# Reading an interface: a two-helix minibinder on dihydroneopterin aldolase

## The starting design and how it sits

The target is 7,8-dihydroneopterin aldolase from Lactobacillaceae, an enzyme of folate biosynthesis. The binder is a 64-residue minibinder. Each effect reported here rests on how a structure prediction model scores the interface, and the structures are computed too; nothing is measured.

Target sequence: MKIKLNDMQFHSYIGFYPAEREVGQDITVNLTLTLPDRPLETYLSDDLTQTVNYGDVYDLVTAMATAKNEIKLIETLAAQMIQAIHQQFPNEIEQINVRIKKHNLPINGILDSAEIELVG

Starting binder sequence: QSLIEQVEYFIKSYTNQKNEYEELLKQGDGNEEKYRRQIKRIEKHLADLYEFYIKLLKEEAAQQ

Predicted starting complex, target first:
Amino acid sequence: MKIKLNDMQFHSYIGFYPAEREVGQDITVNLTLTLPDRPLETYLSDDLTQTVNYGDVYDLVTAMATAKNEIKLIETLAAQMIQAIHQQFPNEIEQINVRIKKHNLPINGILDSAEIELVG
Amino acid sequence: QSLIEQVEYFIKSYTNQKNEYEELLKQGDGNEEKYRRQIKRIEKHLADLYEFYIKLLKEEAAQQ
């Protein structure tokens, strides 16, 4: 079974340049949690203990995405999200796929976004 | 490079990017909604950069 948190938008203080980290920028996070395969009957009981609370996952991602901790790379932020989610839900999640889009790129040219995808 | 110089560079860079998207918008290639969305994102970021820039300039003047 997969739980997907799609198009989560945050104002994040991540960036290579100090001025970037001071001003912040909008990022978009997409998250896919792959849980162990279970019989369909597992979910017929309407039991919260049989799943991962995506509200708790959202709160954790929000705290990390909006933290002022001088992180330079969206790769580092993605790795920290994966680590924190596994630590909060030990033995409940087989795989986490994180995609982070950076929309503001201080480059000579135009590009809609840069996206990284990390799996762990 | 100082924070003021970095912000000035970013304002120039994002202003140039906005102008490039505005030119693409005039061409009418069927991607107009995407170009308008990108222009709005850049305008929002430029507003944040100018706010910070004004703050930095005030701080510099106060240290005179």

Two binder helices lie against the target. Helix 1 runs from the target's short helix (Pro18 to Val23), beside Tyr17, to the loop from His103 to Asp112. At its near end, Leu3, Gln6 and Phe10 meet Pro18, Ala19 and their neighbors. Further along, Ser13, Tyr14 and Gln17 hydrogen-bond to the loop's backbone, while Glu20 and Tyr21 reach Ile110. Helix 2 adds Lys34 and Gln38 at Asp112, Arg41 at His103, Lys44 at Asp26, His45 at Gln25 and Asn104, and Leu49 and Phe52 around Val23.

Each mutant below is built on the template, the best design so far. Try to guess each outcome from the substitutions before reading on.

## Polar contacts along both helices

The first mutant changes glutamine 6 to glutamate, glutamine 38 to asparagine and arginine 41 to leucine. Gln6 packs on the target's Ala19 and hydrogen-bonds to its backbone; Gln38 packs on Asp112, and Arg41 on His103. The mutant is less likely to bind, by the model, so the template stays. Glu6 keeps its contacts and Asn38 hydrogen-bonds to Asp112, but Leu41 only grazes the loop, and Lys34 loses its salt bridge with Asp112. That lost charge pairing may contribute.

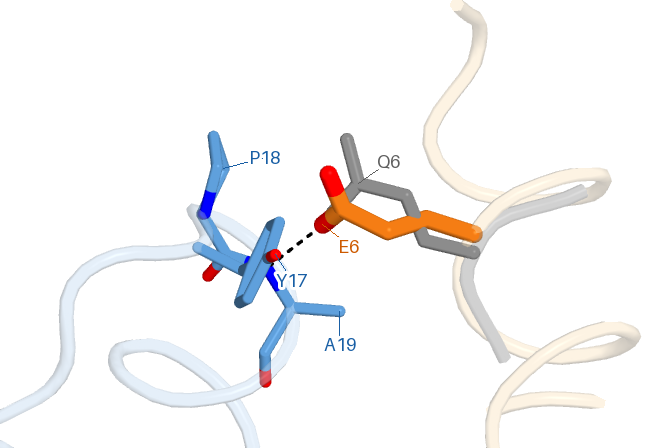
Glutamine 6 to glutamate, with the old side chain in gray, the new one in orange and the target's Tyr17, Pro18 and Ala19 in blue. These views use one predicted model apiece and draw its polar contacts as dashes; a bond that most other predictions lack is treated as absent in the text.

The next mutant combines serine 13 to threonine, whose serine hydrogen-bonds to the backbone of Ile107, with glutamine 38 to tryptophan, at Asp112. The predicted effect is neutral, and neither substitution is kept. Thr13 swaps the hydrogen bond for packing on Pro106. Trp38 covers Leu111 and Asp112, but Gln17 and Tyr14 each lose a backbone hydrogen bond, so gains and losses may cancel.

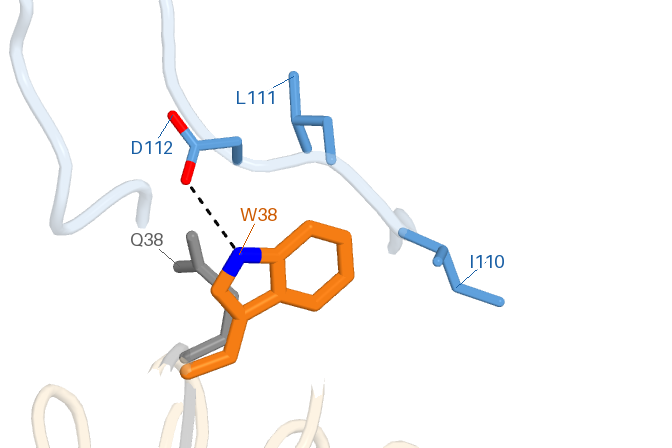
Glutamine 38 to tryptophan, beside the target's Ile110, Leu111 and Asp112.

## The near end of helix 1 and its helix 2 neighbors

Three substitutions come next: glutamine 6 to leucine, phenylalanine 10 to isoleucine and leucine 49 to tyrosine. Phe10 packs on Tyr17, Ala19, Glu20 and Pro106, and Leu49 on Val23. Together they are predicted to be deleterious, and the template is unchanged. Leu6 and Tyr49 both find packing partners, yet Ile10 keeps only Pro106. The smaller side chain probably covers less of this surface, though its share of the drop is unknown.

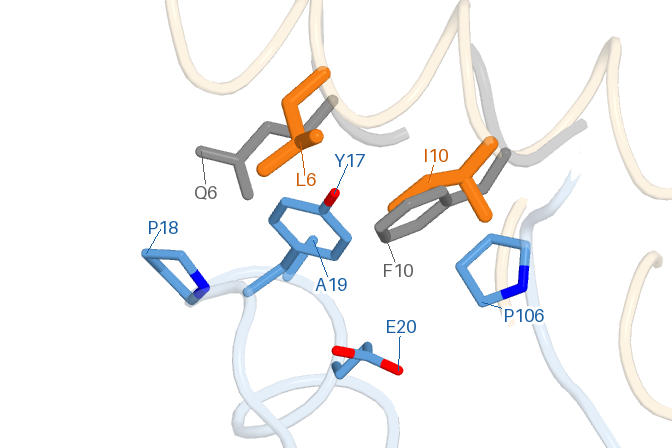
Glutamine 6 to leucine and phenylalanine 10 to isoleucine, near the target's Tyr17, Pro18, Ala19, Glu20 and Pro106.

Now glutamine 6 becomes arginine, phenylalanine 10 becomes asparagine, and phenylalanine 52, which packs on the target's Glu22 and Val23, becomes leucine. Computed binding goes down sharply, and the template stays. Leu52 holds its contacts, whereas Arg6 moves to Tyr17 and Asn10 makes only faint contact with Ala19 and Pro106. A small polar side chain is likely a poor replacement for a large aromatic one here.

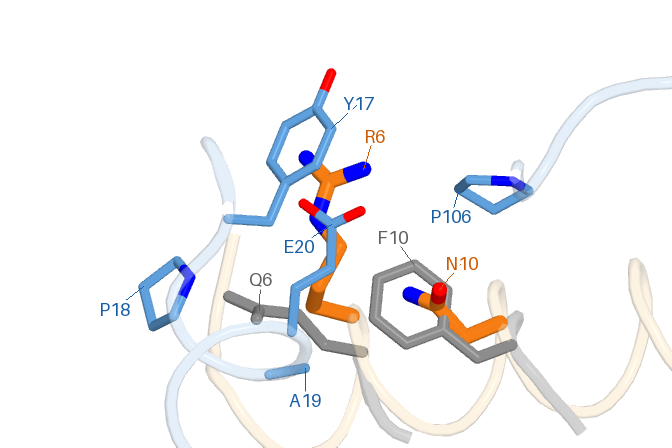
Glutamine 6 to arginine and phenylalanine 10 to asparagine, with the target's Tyr17, Pro18, Ala19, Glu20 and Pro106.

Another mutant carries glutamine 6 to tyrosine, leucine 24 to phenylalanine and lysine 44 to valine. Leu24 lightly touches Ile110, and Lys44 forms a salt bridge with Asp26. The set is predicted to be strongly damaging and is dropped. Tyr6 packs on Tyr17 instead of Ala19, Phe24 touches Ile110 as lightly as before, and Val44 has no lasting contact. Uncharged valine cannot pair with Asp26, which may be part of the cost.

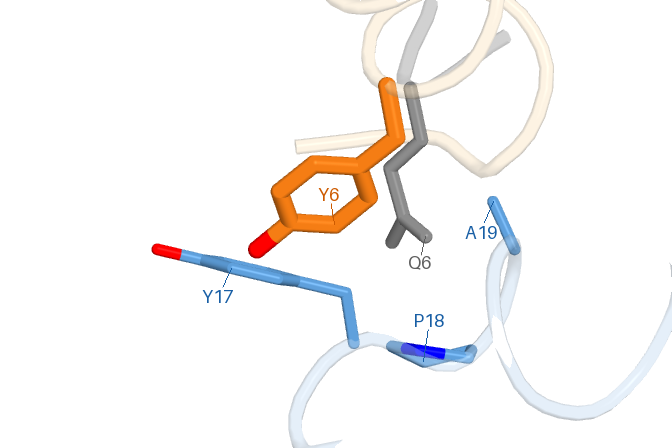
Glutamine 6 to tyrosine, next to the target's Tyr17, Pro18 and Ala19.

Next, leucine 3, packed on Pro18 and Ala19, becomes tryptophan; tyrosine 9, lightly touching Pro106, becomes methionine; and histidine 45, packed on Gln25 and Asn104, becomes tryptophan. The predicted effect is negative, so the template holds. Both tryptophans actually add contacts, Trp3 with Glu22 and Trp45 with Val23, while Met9 loses its touch and Leu49 its packing on Val23. The contacts do not clearly explain the result.

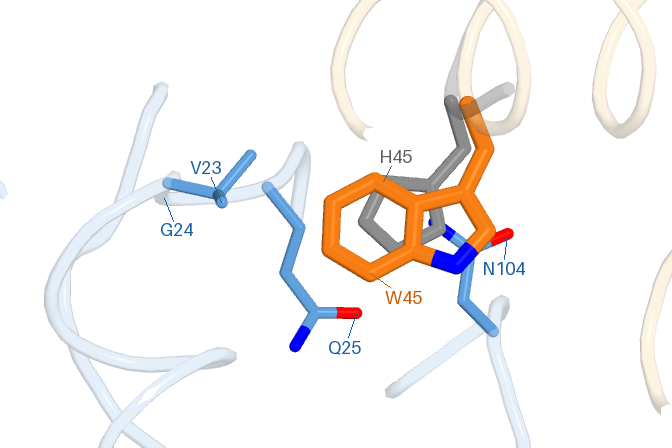
Histidine 45 to tryptophan, around the target's Val23, Gly24, Gln25 and Asn104.

The following mutant has glutamine 6 to serine, phenylalanine 10 to tyrosine and leucine 24 to glutamate, at positions whose contacts are described above. By the model it is much less likely to bind, and the template remains. None of the new side chains is placed with confidence, so the contacts offer no explanation.

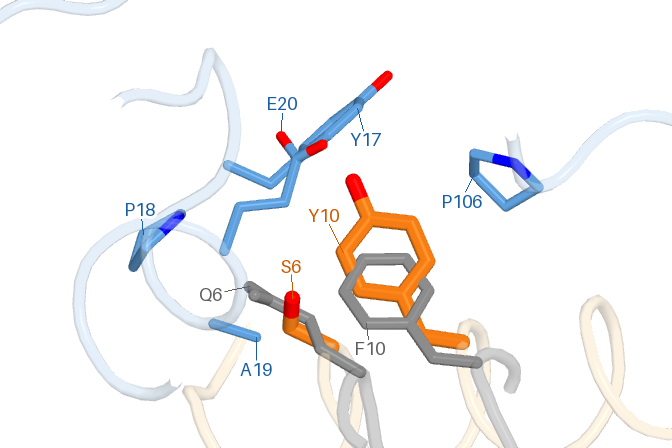
Glutamine 6 to serine and phenylalanine 10 to tyrosine, by the target's Tyr17, Pro18, Ala19, Glu20 and Pro106.

## The inward face of helix 1, and Asp112

Here valine 7, which brushes Ala19, becomes leucine, and serine 13, hydrogen-bonded to the backbone of Ile107, becomes isoleucine. The pair is predicted to be beneficial, and both substitutions enter the template. Leu7 now packs on Ala19, and Ile13 on Pro106, Ile107 and Asn108. Larger greasy side chains probably suit these nonpolar neighbors, although the two effects are not separated.

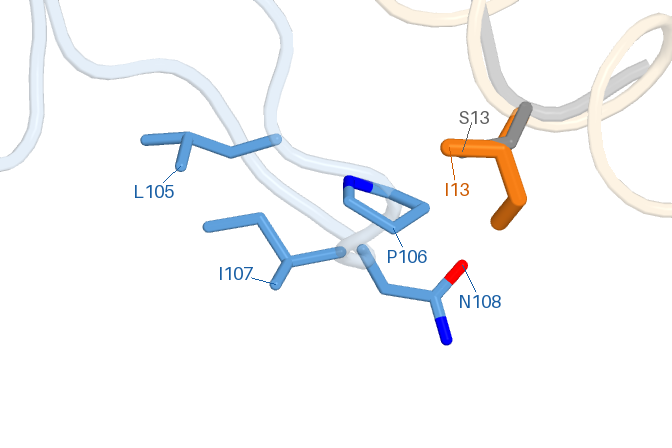
Serine 13 to isoleucine, facing the target's Leu105, Pro106, Ile107 and Asn108.

On this new template, leucine 7 is changed to serine and phenylalanine 52 to valine; Leu7 packs on Ala19, and Phe52 on Glu22 and Val23. Computed binding goes down, and both originals stay. Ser7 falls back to a light touch, while Val52 keeps the same partners. Less nonpolar surface at either position could be responsible.

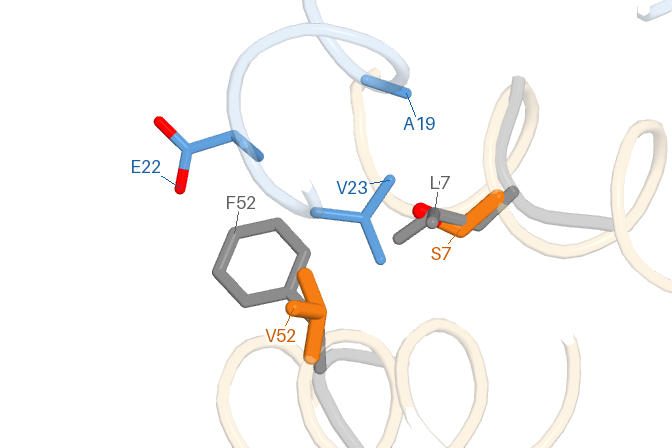
Leucine 7 to serine and phenylalanine 52 to valine, near the target's Ala19, Glu22 and Val23.

The next set is tyrosine 9 to arginine, lysine 34 to histidine and glutamine 38 to asparagine. Tyr9 grazes Asn108, Lys34 makes a salt bridge with Asp112, and Gln38 packs on Asp112. This mutant is more likely to bind, by the model, and becomes the template with all its substitutions. His34 hydrogen-bonds to Asp112, Asn38 and Arg9 make light contacts, and Arg41 gains hydrogen bonds to Asn104 and the backbone of His103. Arg41's added polar contacts may help, but no single substitution can claim the gain.

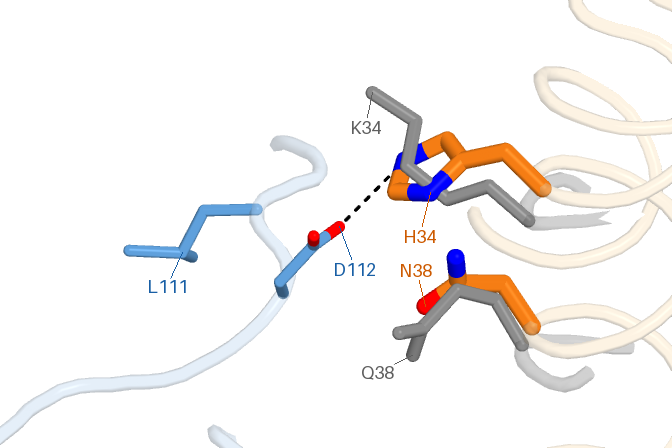
Lysine 34 to histidine and glutamine 38 to asparagine, at the target's Leu111 and Asp112.

## Tyr14, Arg41 and the start of the loop

Tyrosine 14 packs on Asn104, Leu105 and Pro106 and hydrogen-bonds to the backbone of the first two. It becomes phenylalanine, alongside glutamate 20 to histidine, at Ile110, and leucine 49 to isoleucine, at Val23. The combination is predicted to be tolerated, with no real change, and is not carried forward. Phe14 loses the hydrogen bonds but keeps all the packing, His20 still packs on Ile110, and Ile49 touches Val23 only lightly. The retained aromatic ring may explain much of the tolerance.

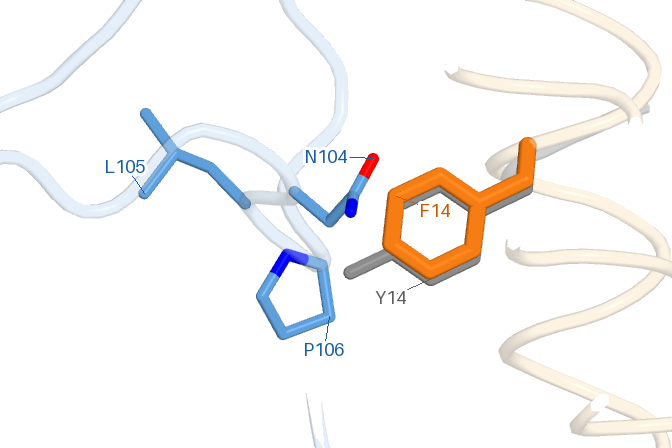
Tyrosine 14 to phenylalanine, against the target's Asn104, Leu105 and Pro106.

A further mutant joins glutamine 6 to valine, tyrosine 21 to isoleucine, at Ile110, and arginine 41 to serine, where arginine hydrogen-bonds to Asn104 and the backbone of His103. The predicted effect is strongly negative, and the template stands. Ile21 still packs on Ile110, but Val6 and Ser41 barely reach their old partners. Valine cannot replace glutamine's side-chain hydrogen bond, and serine is much shorter than arginine; either could matter.

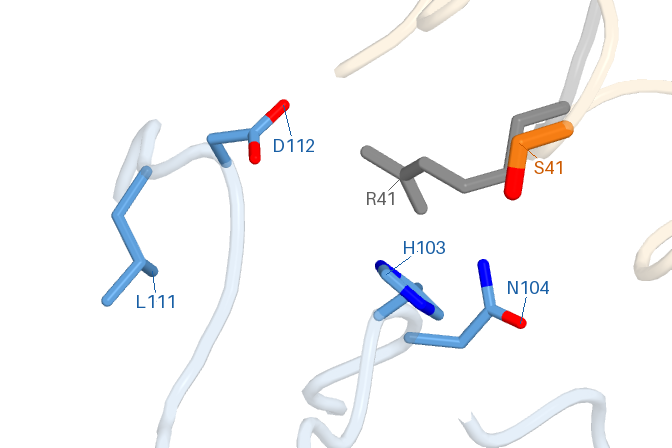
Arginine 41 to serine, by the target's His103, Asn104, Leu111 and Asp112.

Tyrosine 14 is then changed to leucine, together with phenylalanine 52 to methionine. These substitutions are predicted to be highly deleterious, leaving the template as it was. Met52 still packs on Glu22 and Val23, but Leu14 only skims Asn104, Leu105 and Pro106, and Gln17 loses its packing on Ile110. Losing the aromatic ring at 14 is a likely contributor.

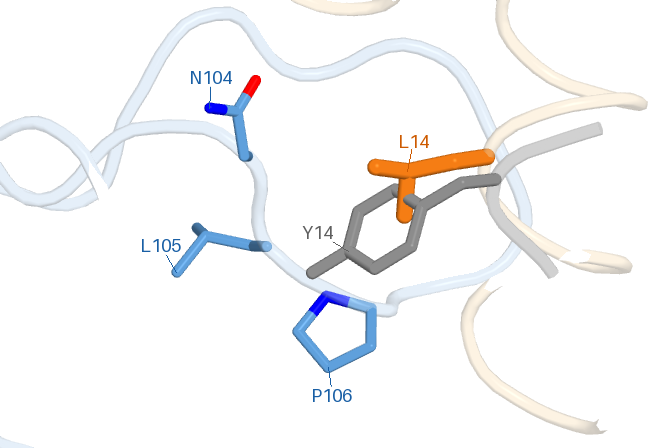
Tyrosine 14 to leucine, with the target's Asn104, Leu105 and Pro106.

## Positions 9 and 10 beside Tyr17

This mutant has arginine 9 to methionine, phenylalanine 10 to leucine and lysine 18 to isoleucine. Arg9 lightly touches Tyr17 and Pro106, Phe10 packs on Tyr17, Ala19, Glu20 and Pro106, and Lys18 has no lasting target contact. The trio is predicted to be advantageous, and all of it joins the template. Met9 now packs on Tyr17, Leu10 touches its old partners more lightly, and Ile18 still contacts nothing. Uncharged Met9 may suit the aromatic Tyr17 better, but the contacts do not settle which change helps.

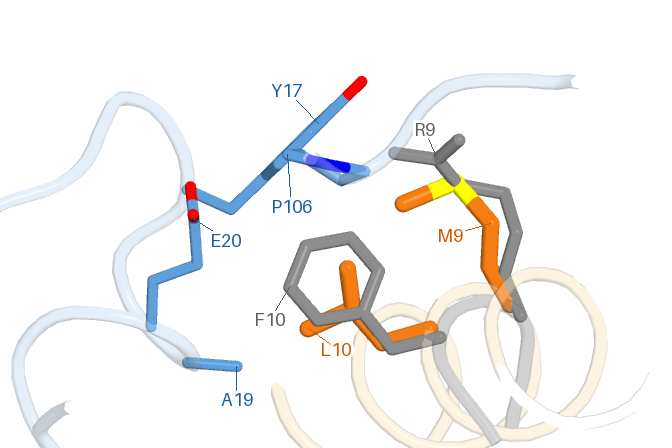
Arginine 9 to methionine and phenylalanine 10 to leucine, around the target's Tyr17, Ala19, Glu20 and Pro106.

From there, leucine 10 becomes asparagine, histidine 45, packed on Asn104, becomes tyrosine, and phenylalanine 52 becomes histidine. Computed binding falls a long way, and none is kept. Tyr45 adds packing on Gln25 and His52 a hydrogen bond to Glu22, yet Asn10 makes only faint contact, and Met9 loses Tyr17. Polar asparagine is probably a poor fit beside Tyr17 and Pro106.

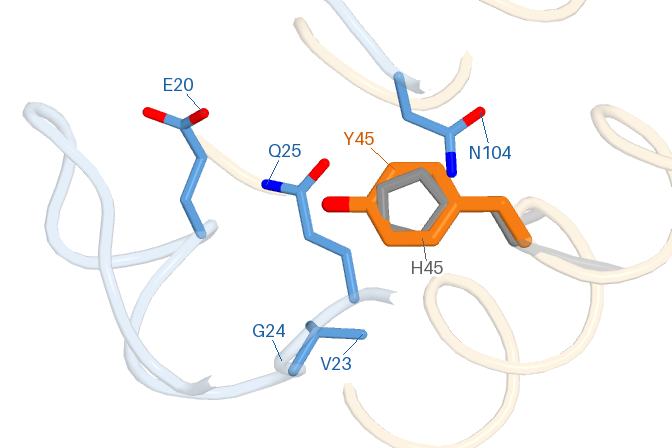
Histidine 45 to tyrosine, near the target's Glu20, Val23, Gly24, Gln25 and Asn104.

## The loop from Leu105 to Ile110

Methionine 9 to phenylalanine, isoleucine 13 to tyrosine and glutamine 17 to histidine are tested together. Met9 packs on Tyr17, Ile13 on Pro106 and Ile107, and Gln17 on Ile110, with hydrogen bonds to the backbone of Leu105, Ile107 and Gly109. The mutant is far less likely to bind, by the model, and the template stays. Phe9 keeps Tyr17 and Tyr13 gains contacts, but His17 holds only the backbone of Gly109. That loss of polar contacts is a plausible cause.

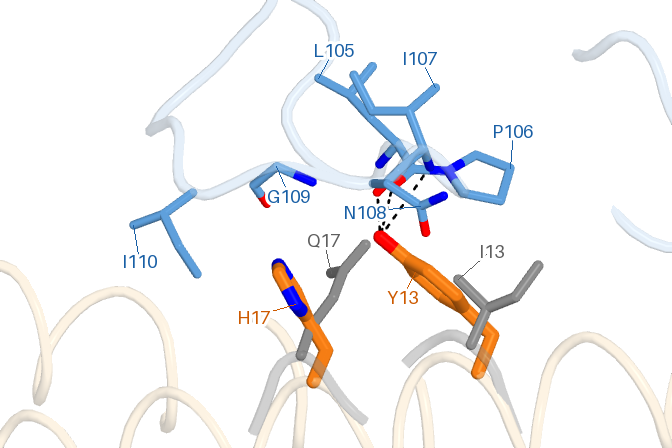
Isoleucine 13 to tyrosine and glutamine 17 to histidine, along the target's loop from Leu105 to Ile110.

Next come isoleucine 13 to lysine, tyrosine 14 to arginine and glutamine 17 to glutamate, all facing the same loop. They are predicted to be severely damaging, and the template is kept. Lys13 hydrogen-bonds to Asn108 and Arg14 to the backbone of Leu105, while Glu17 only skims Gly109 and Ile110. Charged side chains are likely a poor trade for nonpolar packing and glutamine's hydrogen bonds.

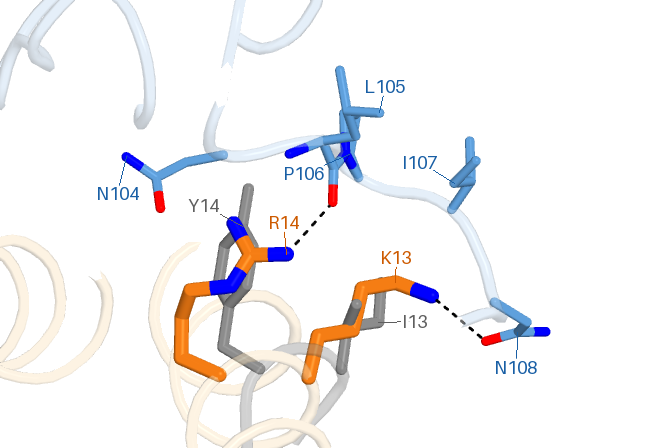
Isoleucine 13 to lysine and tyrosine 14 to arginine, against the target's Asn104, Leu105, Pro106, Ile107 and Asn108.

Leucine 3 to aspartate, glutamine 17 to methionine and phenylalanine 52 to tyrosine make up another mutant. The predicted effect is again strongly negative, so the template is unchanged. Asp3 keeps Pro18 but not Ala19, Met17 barely touches the loop, and Gln6 loses its contacts, though Tyr52 adds Ala19. Methionine cannot replace glutamine's amide hydrogen bonds, which probably costs something.

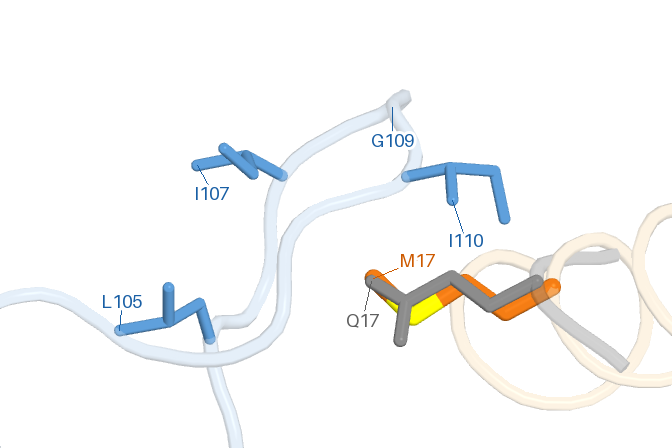
Glutamine 17 to methionine, by the target's Leu105, Ile107, Gly109 and Ile110.

## The final design

The overall best is therefore the template formed by the methionine 9, leucine 10 and isoleucine 18 mutant, which also carries leucine 7, isoleucine 13, histidine 34 and asparagine 38. It is predicted to bind far better than the starting design.

Final binder sequence: QSLIEQLEMLIKIYTNQINEYEELLKQGDGNEEHYRRNIKRIEKHLADLYEFYIKLLKEEAAQQ

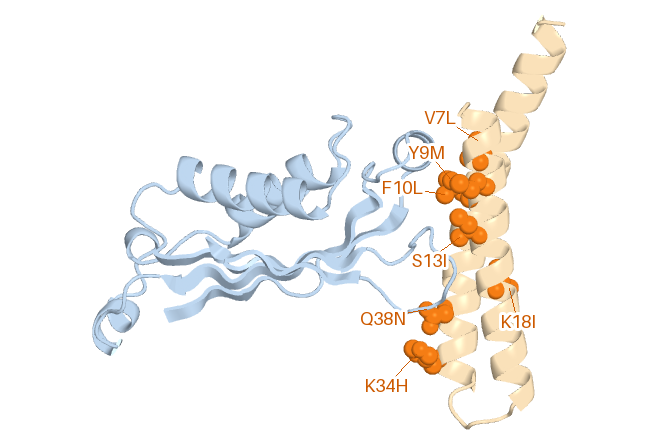
The whole final complex, with the target in pale blue, the binder in pale orange and the side chains that differ from the start as orange spheres.

## What this target wants from a binder

The predictions favor a mostly nonpolar helix 1 with a few well-placed polar side chains. Nearly all substitutions were tested in combination, so these lessons are tentative.

Near Pro18 and Ala19, they favor leucine at 3 and 7 and glutamine at 6; every replacement tried at 6 sits in a losing mutant, even glutamate, which keeps the contacts. Beside Tyr17, methionine at 9 and leucine at 10 belong to the best design, but methionine 9 also appears in an earlier losing set. Asparagine at 10 is best avoided: both mutants carrying it fall far.

Along the loop, isoleucine suits 13, while lysine and tyrosine there accompany large losses. Position 14 seems to want an aromatic ring, since phenylalanine is tolerated but leucine and arginine are not. Glutamine 17 looks hard to replace: histidine, glutamate and methionine all weaken its contacts, in mutants that do much worse.

On helix 2, the predictions favor histidine 34 and asparagine 38 at Asp112, arginine 41 at His103 and Asn104, and lysine 44 opposite Asp26. Phenylalanine 52 is the safe choice at Glu22 and Val23, as every mutant that changes it loses, though its own share is never isolated. Added contact alone is no guarantee: tryptophan at 3 and 45 gains partners in a mutant that still does worse.